User: The target is the Regulator of CtrA degradation from Liberibacter, possibly one domain of it.
Target sequence: MSNRVSGSISCLNRRLFSMRLKVLYKESIALVEETSCYFDREGHLLSKTLPRAISKLYTSESVLLTTRLMQMVSWLFLQRALEDGNMTLEQVMSEKEKIKFDYSGLDSTVPGWTELPCFFKNLVERSSQLQRRIVLLDQEIYRADFDEISRGPNHVQTQIKLLEACFENF
Starting binder sequence: PPDPPPKDVKKVVEDGMDVLYDQLGRLEKVLGKVISSRSPSNEEERRVVRNVVKPLKFLVKKIVELMKEALE

Predicted starting complex, target first:
């Protein structure tokens, strides 16, 4: 283990980012399909059975869910473009800044939340967790382009911590 | 306790629809950059469009319908 030094760690980190991106991509696409299917089948009709106040909450939460899914997919497309060499890092950073993720997270204490359809709440919760994983990965991938605390940061320990976090999953 | 005026509600809903279409447009622009160096007819790129873009367009359409019905 100690026989391979910085070169092995760097190669492993590139593979770990690629693996994490692939997992996030597959999960996000599956969620998009499930959400689209839900609104194609029962989701639209269920809104008509809800009390007026709950129906308004359902609509606003559906807008947020849809926006979040599009932002997540856009981010994932940018990472694929960077890996494939179709965009430069500067181009990716410029487009990425236009994706304004909502960092406030899910607020299940909103009045009426418990009265929303169960499957819809599941979609929202899953989308929120995927977005958080994307935001954390974004910070891990792109933090190296900004000033870092220069006094004594150990790049080996940082890479090991990233590796451990990646394999412990979310 | 006053109710919100009808035109305020209509404007909020219309602004929300504009946000959805703007986000969809941004996504399509990014996709265009992803595939611009490759033929769009290859099977891998067709799979991306089928599995992600078409469902998202359909979803936006459905949410817009919900928003319009909420005005009624």
């Amino acid at each position: 283990m100690s026989n391979r030094v910085s070169g092995s760690i760097s190669c492993l980190n590139r593979r770990l980012f690629s693996m994490r991106l692939k997992v996030l991509y597959k999960e996000s696409i599956a969620l998009v399909e499930e959400t689209s299917c839900y609104f194609d089948r029962e989701g639209h009709l269920l809104s008509k059975t809800l009390p007026r106040a709950i129906s308004k909450l359902y609509t606003s939460e559906s807008v947020l869910l849809t926006t979040r899914l599009m932002q997540m997919v856009s981010w994932l497309f940018l990472q694929r473009a960077l890996e494939d060499g179709n965009m430069t890092l500067e181009q990716v950073m410029s487009e990425k800044e236009k994706i304004k993720f909502d960092y406030s997270g899910l607020d299940s204490t909103v009045p009426g939340w418990t009265e929303l359809p169960c499957f819809f709440k599941n979609l929202v919760e899953r989308s929120s967790q995927l977005q958080r994983r994307i935001v954390l990965l974004d910070q891990e991938i792109y933090r190296a382009d900004f000033d870092e605390i220069s006094r004594g940061p150990n790049h080996v320990q940082t890479q090991i911590k990233l590796l451990e976090a990646c394999f412990e999953n979310f | 306790p006053p109710d919100p005026p009808p035109k305020d509600v209509k404007k909020v809903v219309e602004d929300g629809m504009d946000v959805l279409y703007d986000q969809l447009g941004r996504l399509e622009k990014v996709l265009g950059k992803v595939i611009s160096s490759r033929s769009p007819s290859n099977e891998e790129e067709r799979r991306v469009v089928r599995n992600v873009v078409k469902p998202l367009k359909f979803l936006v359409k459905k949410i817009v319908e919900l928003m319009k019905e909420a005005l009624e």
Structures and outcomes alike are computed predictions here; nothing has been measured in the lab.

The first design is N51S/E69R, with both mutations in the binder's helix 2. N51 only grazes the target's I29 and E33, while E69, near the helix's end, hydrogen-bonds to H44 and rests against it. If we swap in this variant, does the binder hold onto the target any differently in the model?

Expert: Yes, it is predicted to lose hold, by a plain margin, so the starting design remains the running best. S51 now brushes E33 alone, and R69 makes only light contact with H44, S47 and K48. A likely reason is that R69 brings a positive charge near positive K48, though the pair doesn't show which mutation matters more.

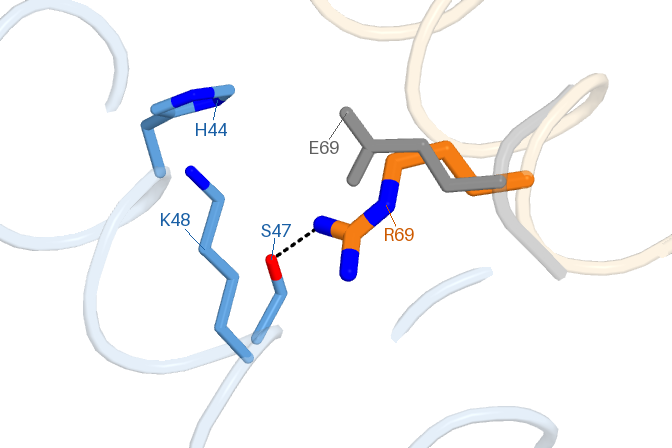
Close-up of E69R near target residues H44, S47 and K48, with the old side chain in gray, the new one in orange and the target in blue. The close-ups each come from a single predicted structure, whose polar contacts are dashed; the text follows the consensus of the predictions, so the two can differ.

User: Next is N51P/L59T, again in helix 2. N51 has those same light contacts, and L59 sits against the target's T35, F39 and T66. I need a binder at least as good as the running best. Is this one predicted to clear that bar?

Expert: No, it is predicted to fall far short. P51 touches E33 only lightly, and T59 keeps F39 and T66 but loses T35. Threonine is smaller and more polar than leucine, so it probably fills this greasy spot less well. The proline may matter too; the pair can't separate them.

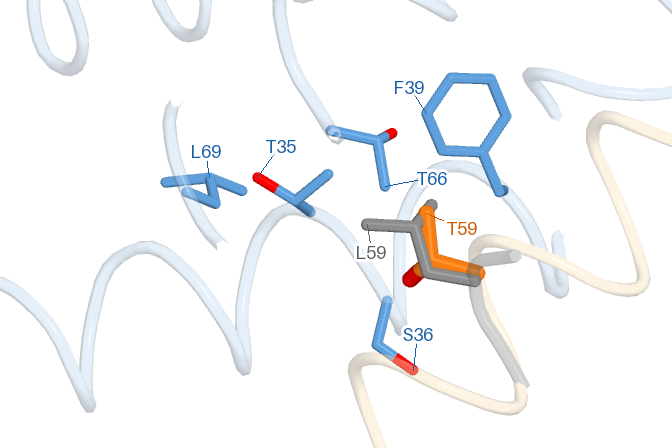
Close-up of L59T beside target residues T35, S36, F39, T66 and L69.

User: Now L20E/L56Q. L20, in helix 1, packs against V63 and T66; L56, in helix 2, against V32, M70 and V73. Is the variant predicted to strengthen or weaken binding to the target?

Expert: Predicted to weaken it, and by a lot. E20 hydrogen-bonds to T67 and leans on M70, while Q56 keeps M70 but loses both valines. The likely problem is a charged and a polar side chain replacing two greasy ones on a largely greasy surface.

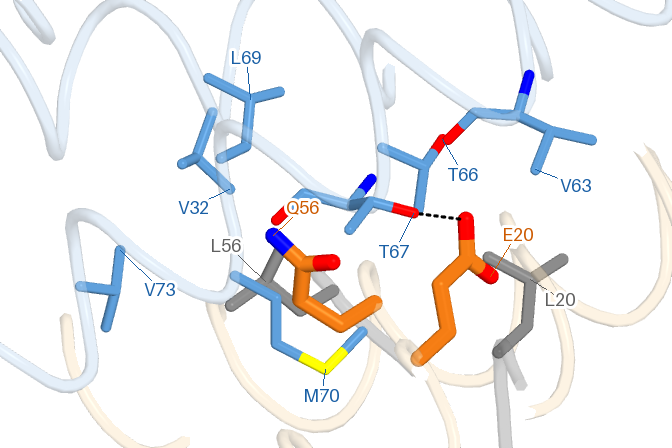
Close-up of L20E and L56Q with target residues V32, V63, T66, T67, L69, M70 and V73.

User: Then F58D/L59I, neighbors in helix 2. F58 lies against the target's D40, and L59 touches T35, F39 and T66. If we swap both in, is the binder expected to hold on any differently?

Expert: Yes, it loses hold badly in the prediction. I59 keeps all of its predecessor's contacts and adds S36, whereas D58 merely grazes S36. That points to D58, perhaps because its negative charge is unwelcome near negative D40, but this design alone doesn't prove it.

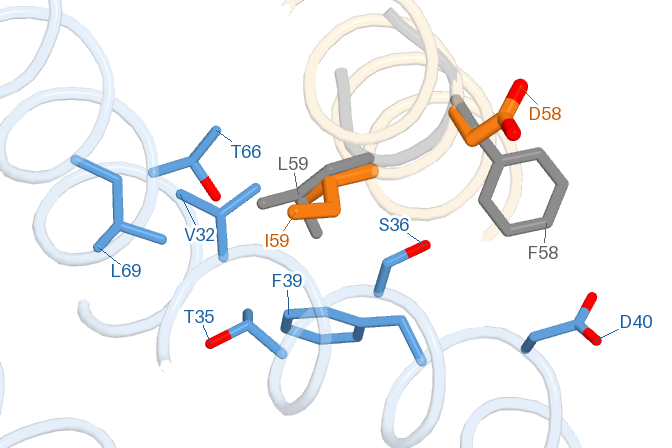
Close-up of F58D and L59I near target residues V32, T35, S36, F39, D40, T66 and L69.

User: What about L20A/L31I, both in helix 1? L20 covers V63 and T66, and L31 packs on F77. Does this design match the running best by the model's reckoning?

Expert: No, it is predicted to fall plainly short. I31 still meets F77, but A20 has only slight contact with T67 and M70. Alanine is probably too small to cover what leucine covered, although L31I hasn't been tested apart from it.

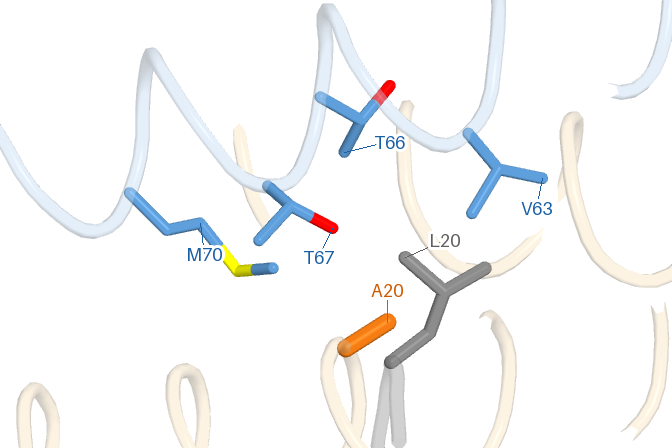
Close-up of L20A and target residues V63, T66, T67 and M70.

User: The next design is L66R/E69R, at the end of helix 2. L66 rests on F39 and H44, and E69 hydrogen-bonds to H44. Is predicted binding stronger or weaker?

Expert: Weaker, by a plain margin. R66 reaches S47 and Y58 instead, and R69 finds no lasting contact. The likely cost is the lost hydrogen bond to H44 together with the lost greasy contact at F39, with no way to apportion the blame.

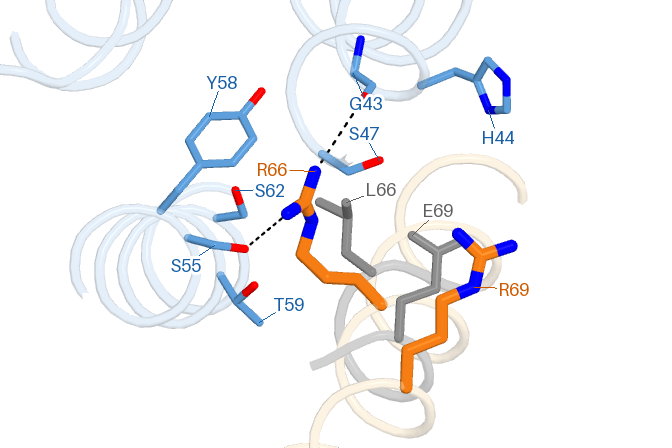
Close-up of L66R and E69R around target residues G43, H44, S47, S55, Y58, T59 and S62.

User: Now P55I/L59I in helix 2. P55's backbone hydrogen-bonds to S36, and L59 packs against T35, F39 and T66. Would the modelled binder hold on any differently?

Expert: Yes, it is predicted to hold on better, by a plain margin. Both mutations carry forward into the new running best. I55 gives up the S36 bond but packs on V32, and I59 keeps its old contacts and gains S36. Greasy isoleucine against greasy valine is a plausible source of the gain, though the two changes came together.

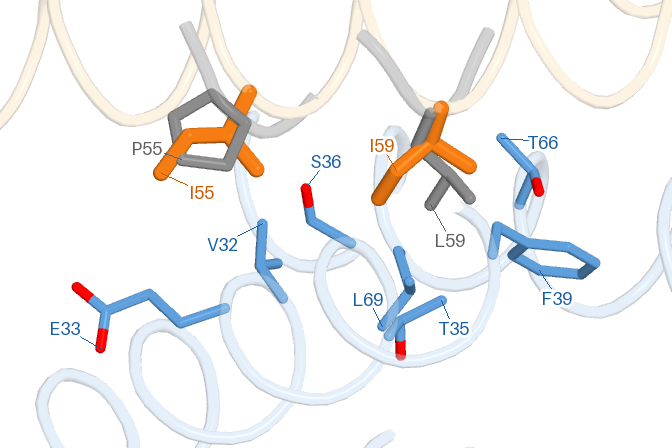
Close-up of P55I and L59I beside target residues V32, E33, T35, S36, F39, T66 and L69.

User: Building on that, take L24N/I55R. L24, in helix 1, packs on M70, and the new I55 packs on V32. Is this variant predicted to be at least as good as the running best?

Expert: No, it falls far short in the prediction. R55 forms a salt bridge with the target's E33 and also touches S36, but N24 barely meets M70. The new charge pair apparently doesn't repay the greasy contact lost at the two positions.

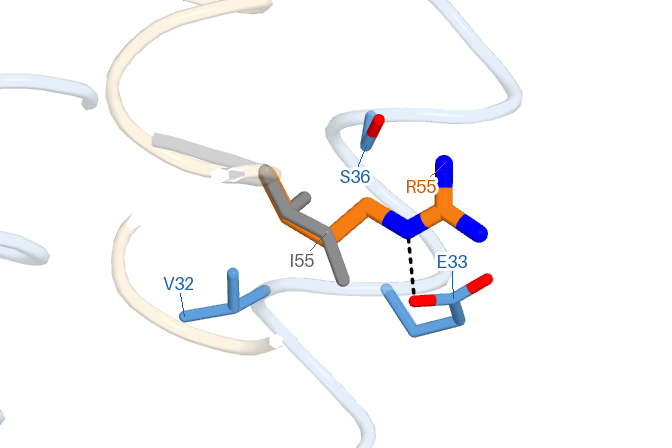
Close-up of I55R with target residues V32, E33 and S36.

User: Next, E45A/F58N in helix 2. E45 hydrogen-bonds to Y25 and forms a salt bridge with R80; F58 lies against D40. Should we expect stronger or weaker binding?

Expert: Neither; predicted binding stays about the same, and the running best is unchanged. A45 just brushes R80, while N58 hydrogen-bonds to D40. Asparagine carries no charge, which may be why it is tolerated beside D40 when aspartate came with a heavy loss.

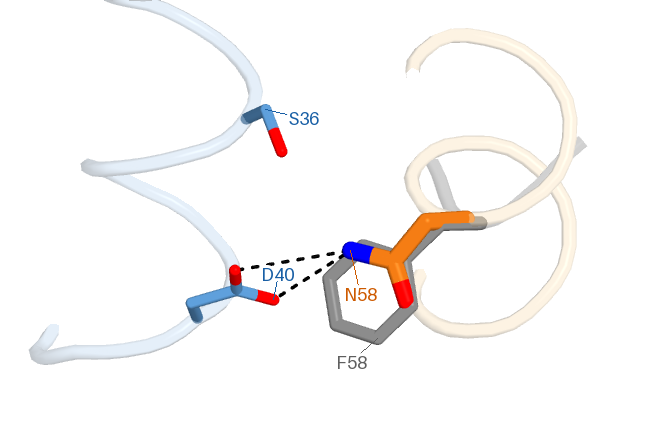
Close-up of F58N and target residues S36 and D40.

User: Now K33R/I63S. K33, late in helix 1, pairs with E95 in a salt bridge, with K98's like charge close by. I63, in helix 2, packs on F39, S62 and T66. Does the predicted grip change?

Expert: Not really; it is about the same as before, so neither mutation is carried forward. R33 now packs on M87, and its backbone hydrogen-bonds to N86. S63 swaps its greasy contacts for a hydrogen bond to T66. The contacts don't show whether one change offsets the other.

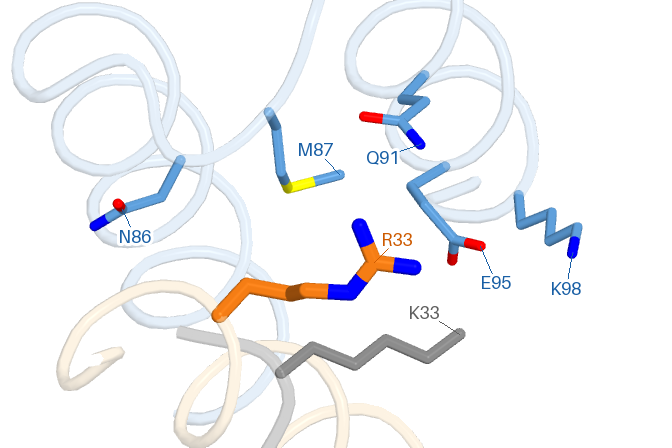
Close-up of K33R near target residues N86, M87, Q91, E95 and K98.

User: Then Q23R/K33R, both in helix 1. Q23 touches T67, M70 and Q71, and K33 has its salt bridge with E95. Is this one predicted to reach the bar?

Expert: No, it is predicted to fall far short. Yet R23 keeps T67 and M70 and its side chain hydrogen-bonds to the backbone of I99, while R33 keeps the salt bridge. The contacts don't explain the drop. K33R was also in the design that came out level, so suspicion leans toward Q23R.

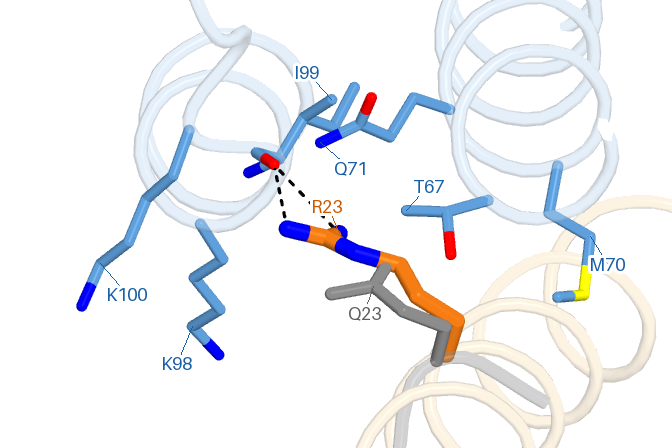
Close-up of Q23R with target residues T67, M70, Q71, K98, I99 and K100.

User: How about L24I/E45K? L24 packs on M70 from helix 1, and E45 bonds with Y25 and R80 from helix 2. Stronger or weaker, according to the model?

Expert: Much weaker. The model doesn't settle on a trustworthy placement for this variant, so its new contacts can't be read. One likely trouble is that K45 would set a positive charge near positive R80, but L24I could contribute as well.

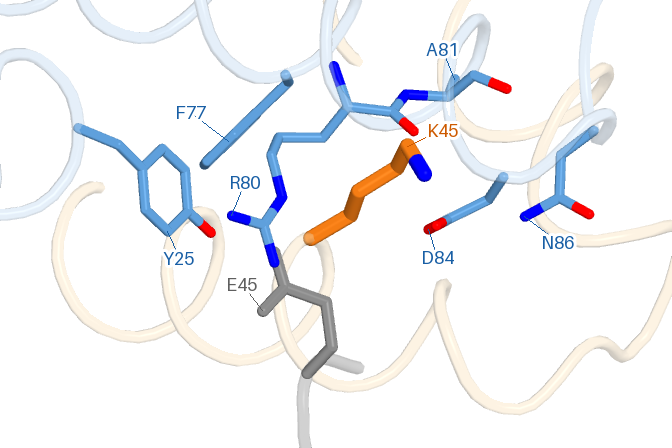
Close-up of E45K, laid onto the earlier design's pose, with target residues Y25, F77, R80, A81, D84 and N86.

User: Next is L20N/L27P in helix 1. L20 packs on V63 and T66, and L27 on S74 and F77. Would the binder be expected to hold on differently?

Expert: Yes, it is predicted to lose much of its hold. N20 keeps V63 but not T66, and P27 shifts to M70. Proline tends to disrupt a helix, so L27P is a likely culprit, with polar N20 perhaps adding to the harm.

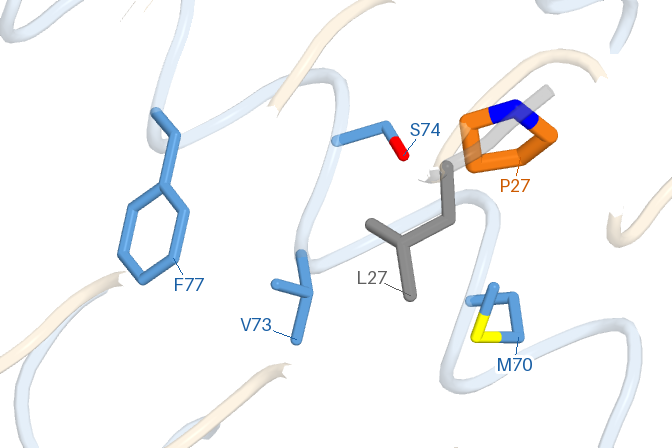
Close-up of L27P near target residues M70, V73, S74 and F77.

User: Now K33E/E45A. K33 has its salt bridge with E95, and E45 has its own with R80. Does this design match the running best in the prediction?

Expert: No, it falls far short. The whole binder shifts on the target: E33 packs on M87 and its backbone bonds to N86, while A45 lands on F77. K33E probably turns attraction to E95 into repulsion. E45A came out level beside F58N, which also makes K33E the likelier burden.

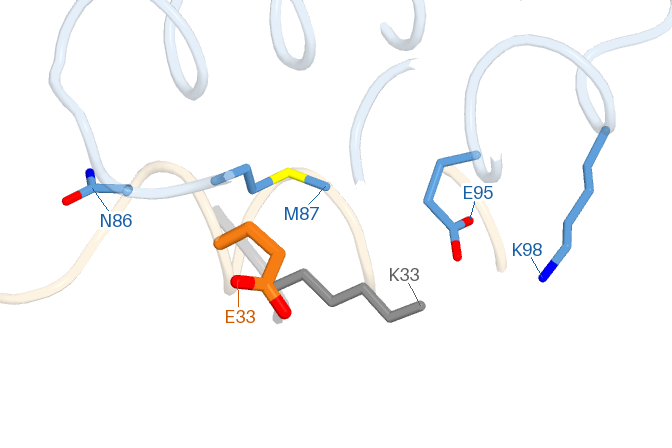
Close-up of K33E and target residues N86, M87, E95 and K98.

User: Then P40N/L66K. P40, in the loop between the helices, has no steady contact with the target; L66, in helix 2, packs on F39, S47 and Y58. Is binding predicted to strengthen or weaken?

Expert: Predicted to strengthen, by a plain margin, so both mutations join the running best. N40 still touches nothing steadily, and K66 packs on H44 alone. These contacts don't explain the gain, and the pair leaves open which mutation supplies it.

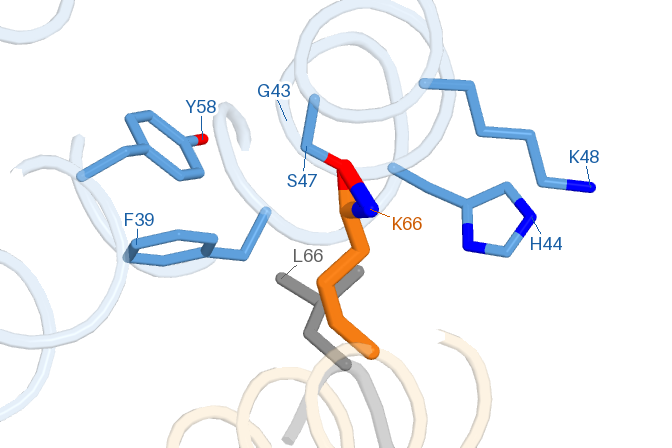
Close-up of L66K around target residues F39, G43, H44, S47, K48 and Y58.

User: So which design ends up on top?

Expert: That last one, which carries P40N/P55I/L59I/L66K relative to the start. It is predicted to bind far better than the starting design, though whether it really binds is unknown.
Final binder sequence: PPDPPPKDVKKVVEDGMDVLYDQLGRLEKVLGKVISSRSNSNEEERRVVRNVVKILKFIVKKIVEKMKEALE

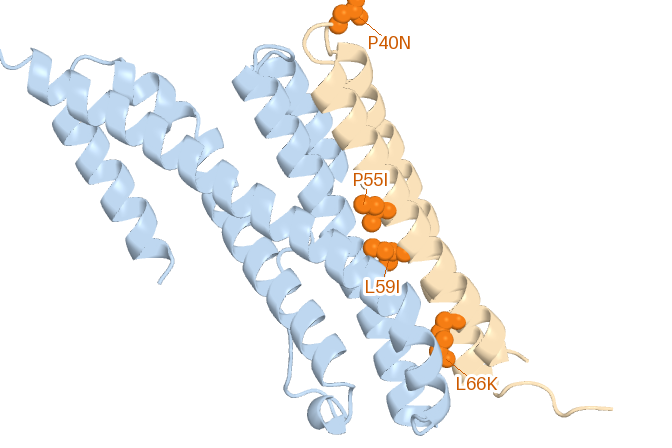
The whole final complex, with the target in pale blue, the binder in pale orange and the side chains that differ from the start as orange spheres.

User: What does this target want from a binder?

Expert: The predictions favor two helices that lay greasy side chains along the target. On helix 1, L20, L24 and L27 cover V63, T66 and M70. Every replacement tried at these three scored worse, whether polar, small, proline or, at L24, isoleucine, though always alongside a second mutation. On helix 2, I55, L56 and I59 meet V32, F39, T66 and M70. Isoleucine suits 55 and 59 as a pair, while designs with R55, Q56 or T59 fared much worse. Position 63 seems more forgiving, since serine there came out level beside K33R.

Around that greasy core, charge should complement the target. Position 33 favors a positive side chain near E95, and glutamate looks risky. Near R80, E45 makes a salt bridge; alanine was tolerated in one pairing, but the design with lysine did badly. Beside D40, phenylalanine or neutral asparagine looks safer than aspartate. Near H44, keeping E69 is the cautious choice, as both designs with R69 lost ground. Lysine at 66 belongs to the best design, but its own share of the gain is unknown.

Avoid new prolines within the helices, since both designs that added one were predicted to be far weaker, and be wary of arginine at 23. A new salt bridge or hydrogen bond is no guarantee: R55, E20 and R23 each gained one in designs that fell far behind.